The target is a cyanobacterial type II toxin-antitoxin system PemK/MazF family toxin: MYQFTILLFCQCVTPTNNNASTTVTILPITSNTSRIYPFEVLLNPEDSGLSKPSKVQAQQIRTISKQRILGDVVGYLSQELIDLVNDAMKLHLGLQ

The starting nanobody, numbered sequentially along its chain, is: EVQLVESGGGLVQAGGSLRLSCVASGISFSLRAMAWYRQPPGNERDWVATIQGKATAYADSVKGRFTVSRDNAKNTLYLQMNSLEPEDTATYYCWDYTRMIWGQGTLVTVSS

Folding the sequences together gives this model.
Amino acid sequence: MYQFTILLFCQCVTPTNNNASTTVTILPITSNTSRIYPFEVLLNPEDSGLSKPSKVQAQQIRTISKQRILGDVVGYLSQELIDLVNDAMKLHLGLQ
Amino acid sequence: EVQLVESGGGLVQAGGSLRLSCVASGISFSLRAMAWYRQPPGNERDWVATIQGKATAYADSVKGRFTVSRDNAKNTLYLQMNSLEPEDTATYYCWDYTRMIWGQGTLVTVSS
């Protein structure tokens, strides 16, 4: 089960990459759900541990310094949601 | 091969209603995460509604008028469209988040 931080960051990458360096690859989370693209995944508060409906922006994948991670884990995504997020990343990157 | 087939489109007067269907063919499975998009003539495909588990979300332009729902036993996604306006004229597509496939589209034309 993967951990993530609130609002702007989602930790959805393999533990091997994240453990091997001073950086981590993340997908941001935003509470702006006025539009949901095919490469974005809706999160309900029950699913995310966040207070508002939100979405994962797989198109905004990025690598950041681990020092930029602030605060504690606020929730864990189910395997079903992790699978949806993985599919969104594949769509964005043009992978099969 | 898995396909999504939309149906239920047509010509309707403003103020009218239509119900669109999107049927999944192929290996039977749950339609857990699905969406409707629409493409007005000459424009890009735009988001309409998403259903994911029990949760639904709608674009502001359709809230209160459109309802997304599904019947997992029939592998069918629905879009109930009420109080239709000429601006709703578009080809409507269903999207399967799990299989990353689009349907072929069904045309809705709303006349004034």
């Amino acid at each position: 089960m993967y951990q993530f931080t609130i609002l702007l960051f989602c930790q959805c990458v393999t533990p091997t990459n994240n453990n091997a360096s001073t950086t981590v690859t993340i997908l941001p989370i935003t509470s702006n759900t006025s539009r949901i693209y095919p490469f974005e995944v809706l999160l309900n508060p029950e699913d995310s541990g966040l207070s508002k409906p939100s979405k994962v922006q797989a198109q905004q994948i990025r690598t950041i310094s681990k020092q930029r991670i602030l605060g504690d884990v606020v929730g864990y995504l189910s395997q079903e949601l992790i699978d949806l997020v993985n599919d969104a990343m594949k769509l964005h990157l043009g992978l099969q | 091969e898995v396909q999504l087939v939309e149906s239920g489109g047509g010509l309707v007067q403003a103020g009218g209603s239509l119900r669109l269907s999107c049927v999944a063919s192929g290996i039977s499975f749950s339609l857990r995460a699905m969406a409707w998009y629409r493409q007005p003539p000459g424009n890009e495909r735009d988001w309409v509604a998403t259903i994911q588990g029990k949760a639904t979300a709608y674009a502001d332009s359709v809230k209160g008028r459109f309802t997304v729902s599904r019947d997992n036993a029939k592998n069918t996604l629905y879009l109930q469209m009420n109080s239709l306006e000429p601006e709703d004229t578009a080809t409507y597509y269903c999207w399967d988040y799990t299989r990353m496939i689009w349907g072929q589209g069904t045309l809705v034309t709303v006349s004034s």

All structures and binding effects here are model predictions, and experiments might show otherwise.

The first trial makes three binder mutations, R to N at position 32 in CDR1, Q to L at position 52 in CDR2 and W to L at position 95 in CDR3, and ranks far lower than the starting design. In that parent, R32 forms a salt bridge with target E80, Q52 hydrogen-bonds to the backbone of target L42, and W95 rests against target P38 and L91. The variant cannot be placed reliably, and the loss cannot be assigned to any one mutation.

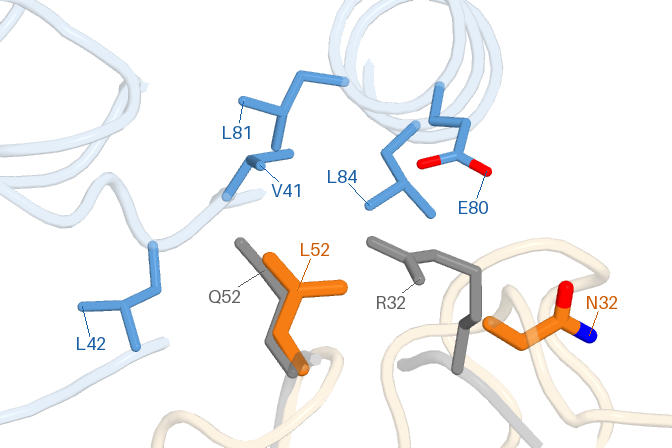
Q to L at position 52 and R to N at position 32 are overlaid on the parent's pose near target L42, E80 and L84, with old side chains gray, new ones orange and target residues blue. Only one of the repeated predictions is pictured each time, with dashes for its possible hydrogen bonds; the discussion ignores those that don't recur across predictions.

Pairing Q to L at position 52 with T to V at position 98 in CDR3 also ranks far lower. The parent's T98 only grazes target L84 and D87, so the likelier cause is leucine's inability to make the hydrogen bond of Q52. This remains an inference, as the variant has no dependable pose.

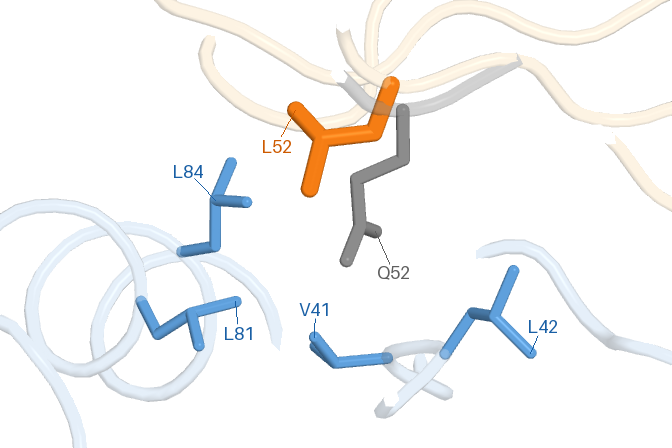
Q to L at position 52 is overlaid on the parent's pose beside target V41, L42, L81 and L84.

On its own, W to F at position 95 ranks lower than the parent. Tryptophan spans target P38 in a loop and L91 in a helix. The smaller phenyl ring may cover this hydrophobic surface less well, although its placement is uncertain.

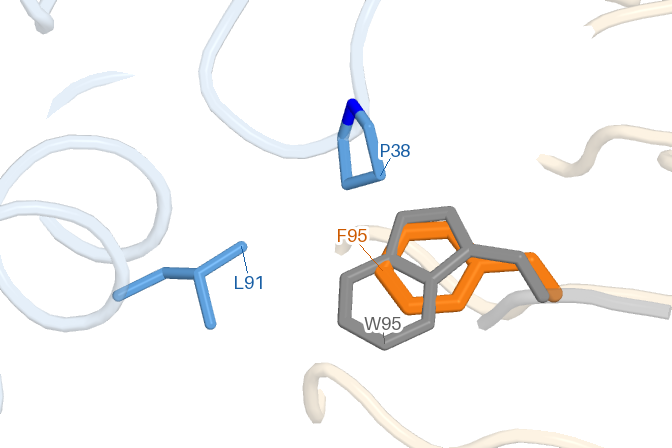
W to F at position 95 is shown with target P38 and L91.

The next trial combines A to G at position 57 in CDR2 with T to S at position 98, and it ranks lower. The binder adopts a different pose, in which G57 only brushes target N44 and E46, whereas A57 lay against L42. S98 now makes a backbone hydrogen bond with target R35. Losing the alanine methyl may loosen the original fit, but neither mutation is tested alone.

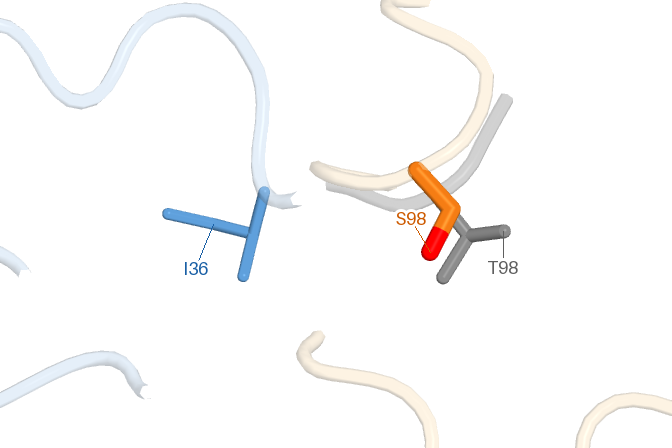
T to S at position 98 appears near target I36, with the parent overlaid on the new pose.

A variant carrying R to N at position 32, A to F at position 33 and Q to F at position 52 ranks lower. F33 reaches target E80 as well as L84, and F52 lies against target V41, L42 and L84. However, the salt bridge to E80 and the hydrogen bond to the L42 backbone both disappear, and the added aromatic packing apparently does not compensate.

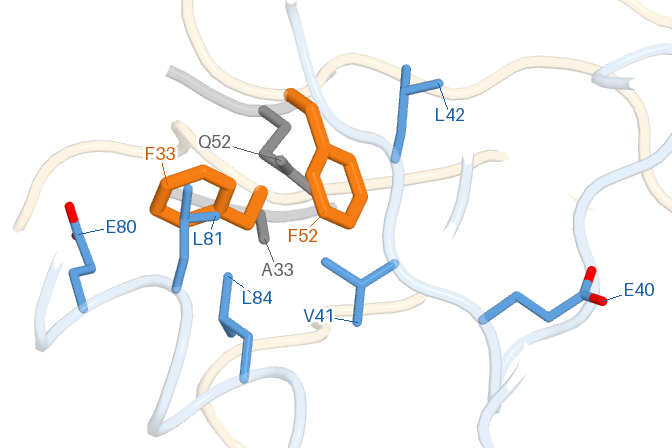
Q to F at position 52 and A to F at position 33 are shown with target V41, L42, E80 and L84.

With A to Y at position 33 in CDR1, the design ranks higher and becomes the parent. Alanine touched only target L84, while tyrosine also lies against E80 and hydrogen-bonds to it. A ring with a polar tip plausibly suits a helix face where a leucine adjoins an acid. Binder R32 gives up its packing against E80, and CDR2 gains contacts with target V41 and L42.

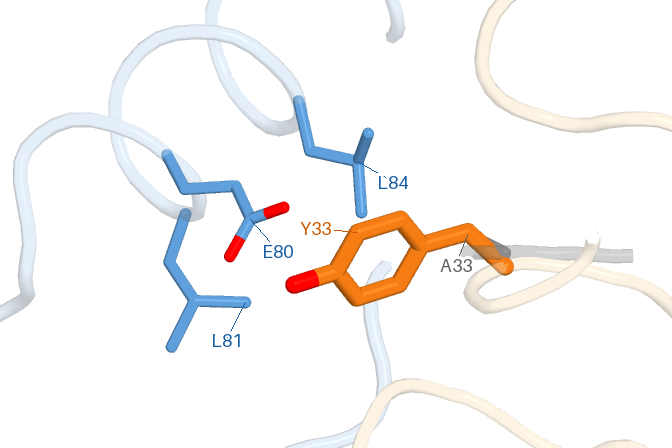
A to Y at position 33 is shown with target E80, L81 and L84.

Mutating L to G at position 31 in CDR1 lowers the rank. Neither residue makes lasting contact with the target, yet binder Y33 loses its hydrogen bond to target E80 and binder Q52 its contact with target V41. The effect is probably indirect, with glycine making the loop more flexible.

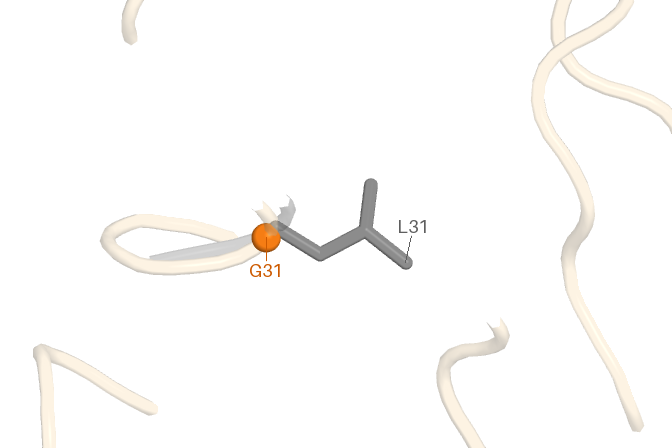
L to G at position 31 is shown with no target residue close enough to draw.

Together, Y to R at position 33 and Y to I at position 97 in CDR3 rank lower than the parent. R33 hydrogen-bonds to the backbone of target P38 and E40 instead of to E80, while I97 keeps the contact with P38. Binder R32 moves its salt bridge from target E80 to D87, and framework Y37 releases target I36 and P38. The new bonds seem not to repay this rearrangement.

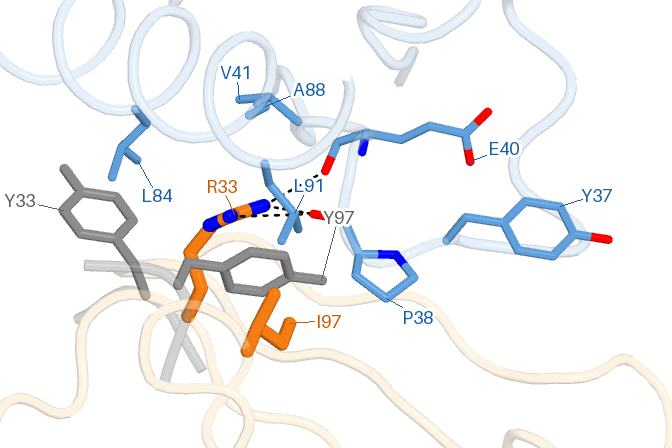
Y to R at position 33 and Y to I at position 97 are shown with target P38, E40 and L84.

The single mutation Q to V at position 52 ranks far lower. Valine still touches target L42, but it loses V41, L84 and the hydrogen bond to the L42 backbone. This trial isolates position 52 and suggests that the site needs glutamine's reach and polar amide.

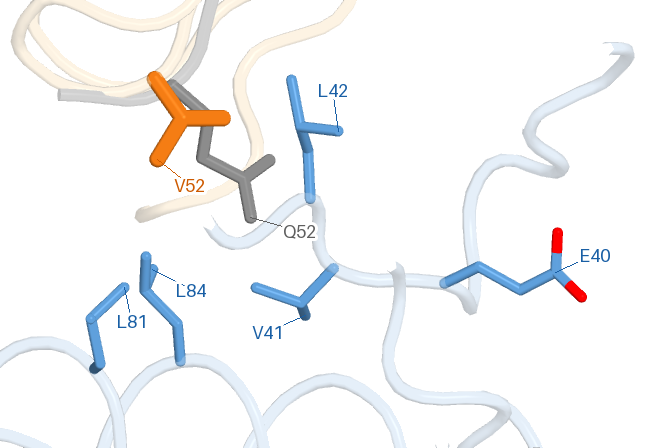
Q to V at position 52 is shown among target V41, L42 and L84.

Introducing Y to Q at position 97 and T to R at position 98 gives a design that ranks higher, and both are carried forward. Q97 exchanges tyrosine's packing against target P38 for a hydrogen bond to the E40 backbone. R98 settles against target L84, which threonine scarcely reached. Either could explain the gain, which comes despite some lost CDR2 contacts with target V41 and L42.

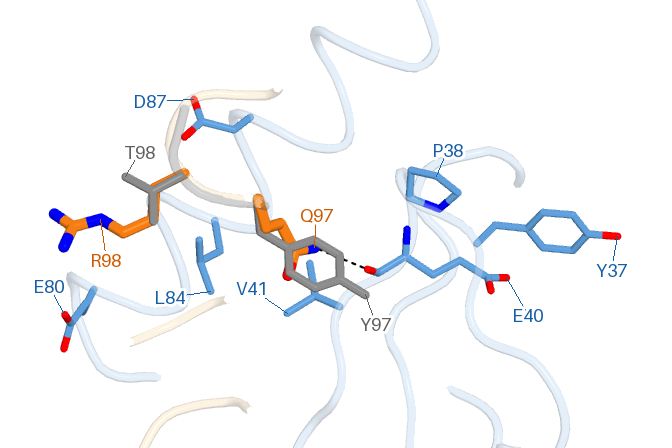
Y to Q at position 97 and T to R at position 98 are shown with target P38, E40, L84 and D87.

G to L at position 53 in CDR2 leaves the rank essentially unchanged, so the parent is retained. Leucine meets target L81 and L84, where glycine had no stable contact. Meanwhile binder R32 and Y33 leave target E80 for D87 and E40, respectively, so the gains and losses may cancel.

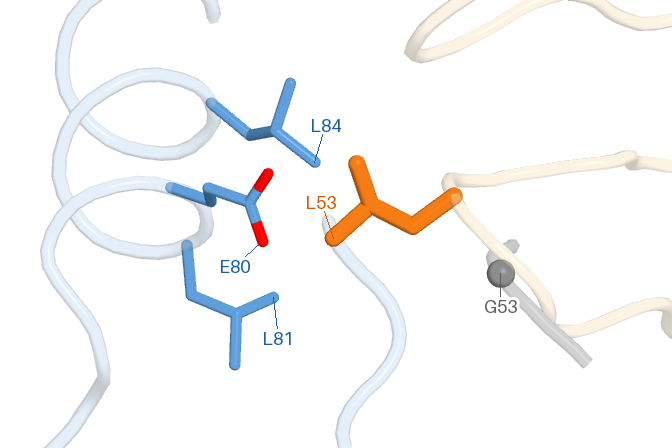
G to L at position 53 is shown with target E80, L81 and L84.

The combination of Y to F at position 33 and R to L at position 98 ranks far lower. F33 still lies against target E80 and L84, and L98 against L84. What disappears is the hydrogen bond to E80 and a positive charge near the acidic helix, which suggests that packing alone is insufficient in this parent.

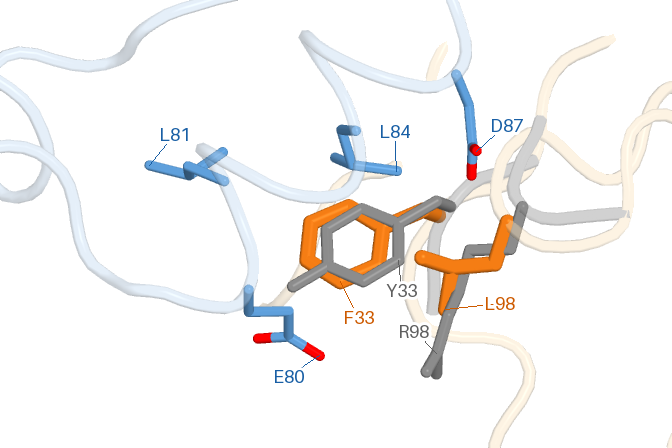
Y to F at position 33 and R to L at position 98 are shown with target E80, L84 and D87.

When Q to L at position 52 accompanies Q to H at position 97 and R to K at position 98, the design ranks far lower. L52 loses the hydrogen bond to target L42, H97 bonds to the backbone of target P38 instead of E40, and K98 leaves target L84 and only skims D87. Binder Y33 turns from target E80 to the L42 backbone. The result fits a need for Q52, though the other mutations may contribute.

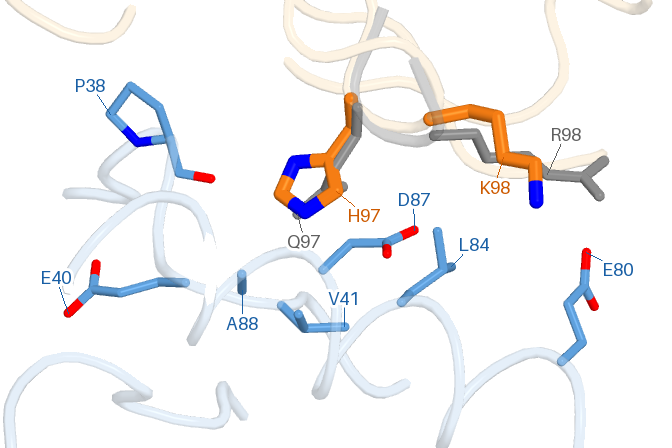
Q to H at position 97 and R to K at position 98 are shown with target P38, E40, L84 and D87.

L to G at position 31, now made in the parent carrying Q97 and R98, ranks far lower. L31 has no persistent target contact and the variant's pose is uncertain, so contacts do not explain the drop. A role in supporting CDR1 would fit both trials of this mutation.

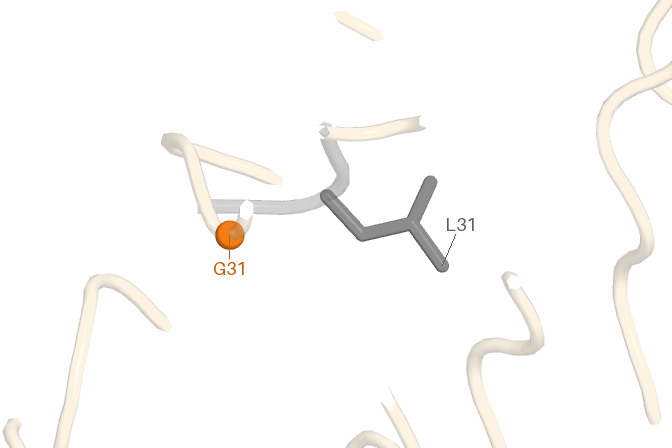
L to G at position 31 is overlaid on the parent's pose, with no target residue near enough to draw.

A trial joining Y to G at position 33, G to L at position 53 and M to N at position 100 in CDR3 ranks higher and supplies the new parent. The pose shifts, and L53 covers target E80, L81 and L84 while G33 hardly reaches L84. N100 keeps methionine's contact with target L91 but not with D87. Binder R32 now lies along target D83 and L84 and pairs with D87 instead of E80, while framework Y37 loses target I36 and P38. Since L53 alone made little difference, removing the tyrosine may give it room on the helix, although a contribution from N100 cannot be excluded.

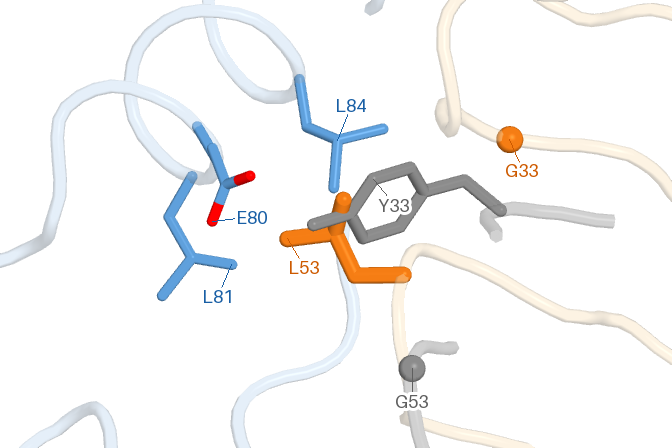
Y to G at position 33 and G to L at position 53 are shown with target E80, L81 and L84.

Against this parent, L to F at position 53 with A to L at position 57 ranks far lower. F53 touches the same helix residues as leucine, and L57 keeps target L42 but trades I36 for T33. Although some framework contacts return, binder Q52 loses its hydrogen bond to the target E40 backbone and its contact with V41. The larger side chains may be displacing CDR2.

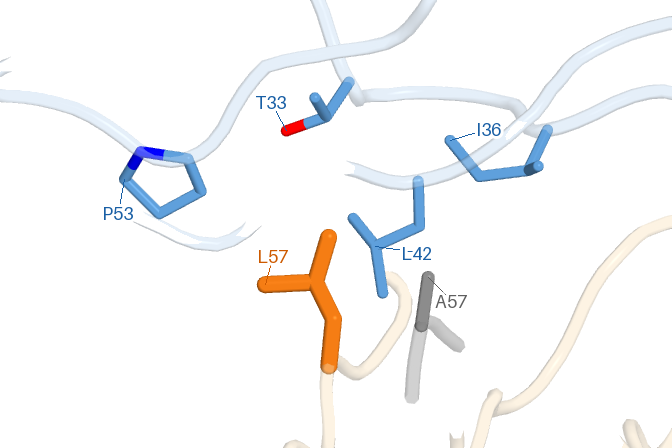
A to L at position 57 is shown with target T33, I36, L42 and P53.

Changing T to E at position 50 in CDR2 sends the rank far lower. Glutamate keeps the contact with target I36 and adds L42, while binder Q52 loses target L84. The probable cost is that of burying a carboxylate between hydrophobic side chains without a charged partner.

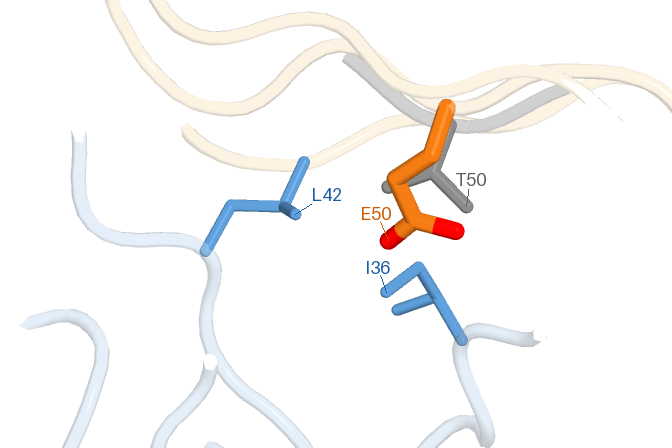
T to E at position 50 is shown with target I36 and L42.

The best design overall carries G33, L53, Q97, R98 and N100, ranks far higher than the start and has a confidently predicted interface: EVQLVESGGGLVQAGGSLRLSCVASGISFSLRGMAWYRQPPGNERDWVATIQLKATAYADSVKGRFTVSRDNAKNTLYLQMNSLEPEDTATYYCWDQRRNIWGQGTLVTVSS

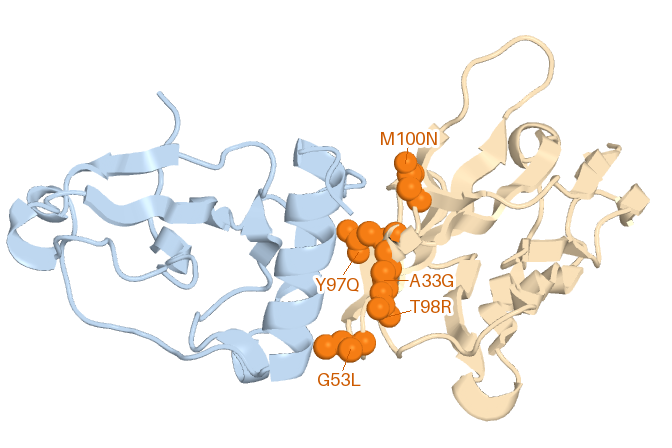
The final complex is shown with the target pale blue, the binder pale orange and the side chains that differ from the start as orange spheres.

The predictions favor a binder that hydrogen-bonds to the target backbone from P38 to L42 while covering the helix from E80 to L91. Glutamine suits the first task, with binder Q52 bonding to target E40 and L42, and Q97 to target P38. On the helix, the favored arrangement has leucine at binder position 53 against target L81 and L84, with glycine at position 33; tyrosine at 33 helps when 53 is glycine. Arginines at binder positions 32 and 98 meet the acidic target D87. The large ring of binder W95 bridges target P38 and L91, and N100 also touches L91. Binder W47, T50 and A57 provide uncharged surface around target I36.

The predictions disfavor replacing binder Q52 with a hydrophobic residue, shrinking W95, putting an acid at position 50, or putting glycine at position 31, even though that residue makes no lasting target contact. Enlarging positions 53 and 57 together is also unfavorable, as is removing the polar groups of Y33 and R98 together while keeping their bulk.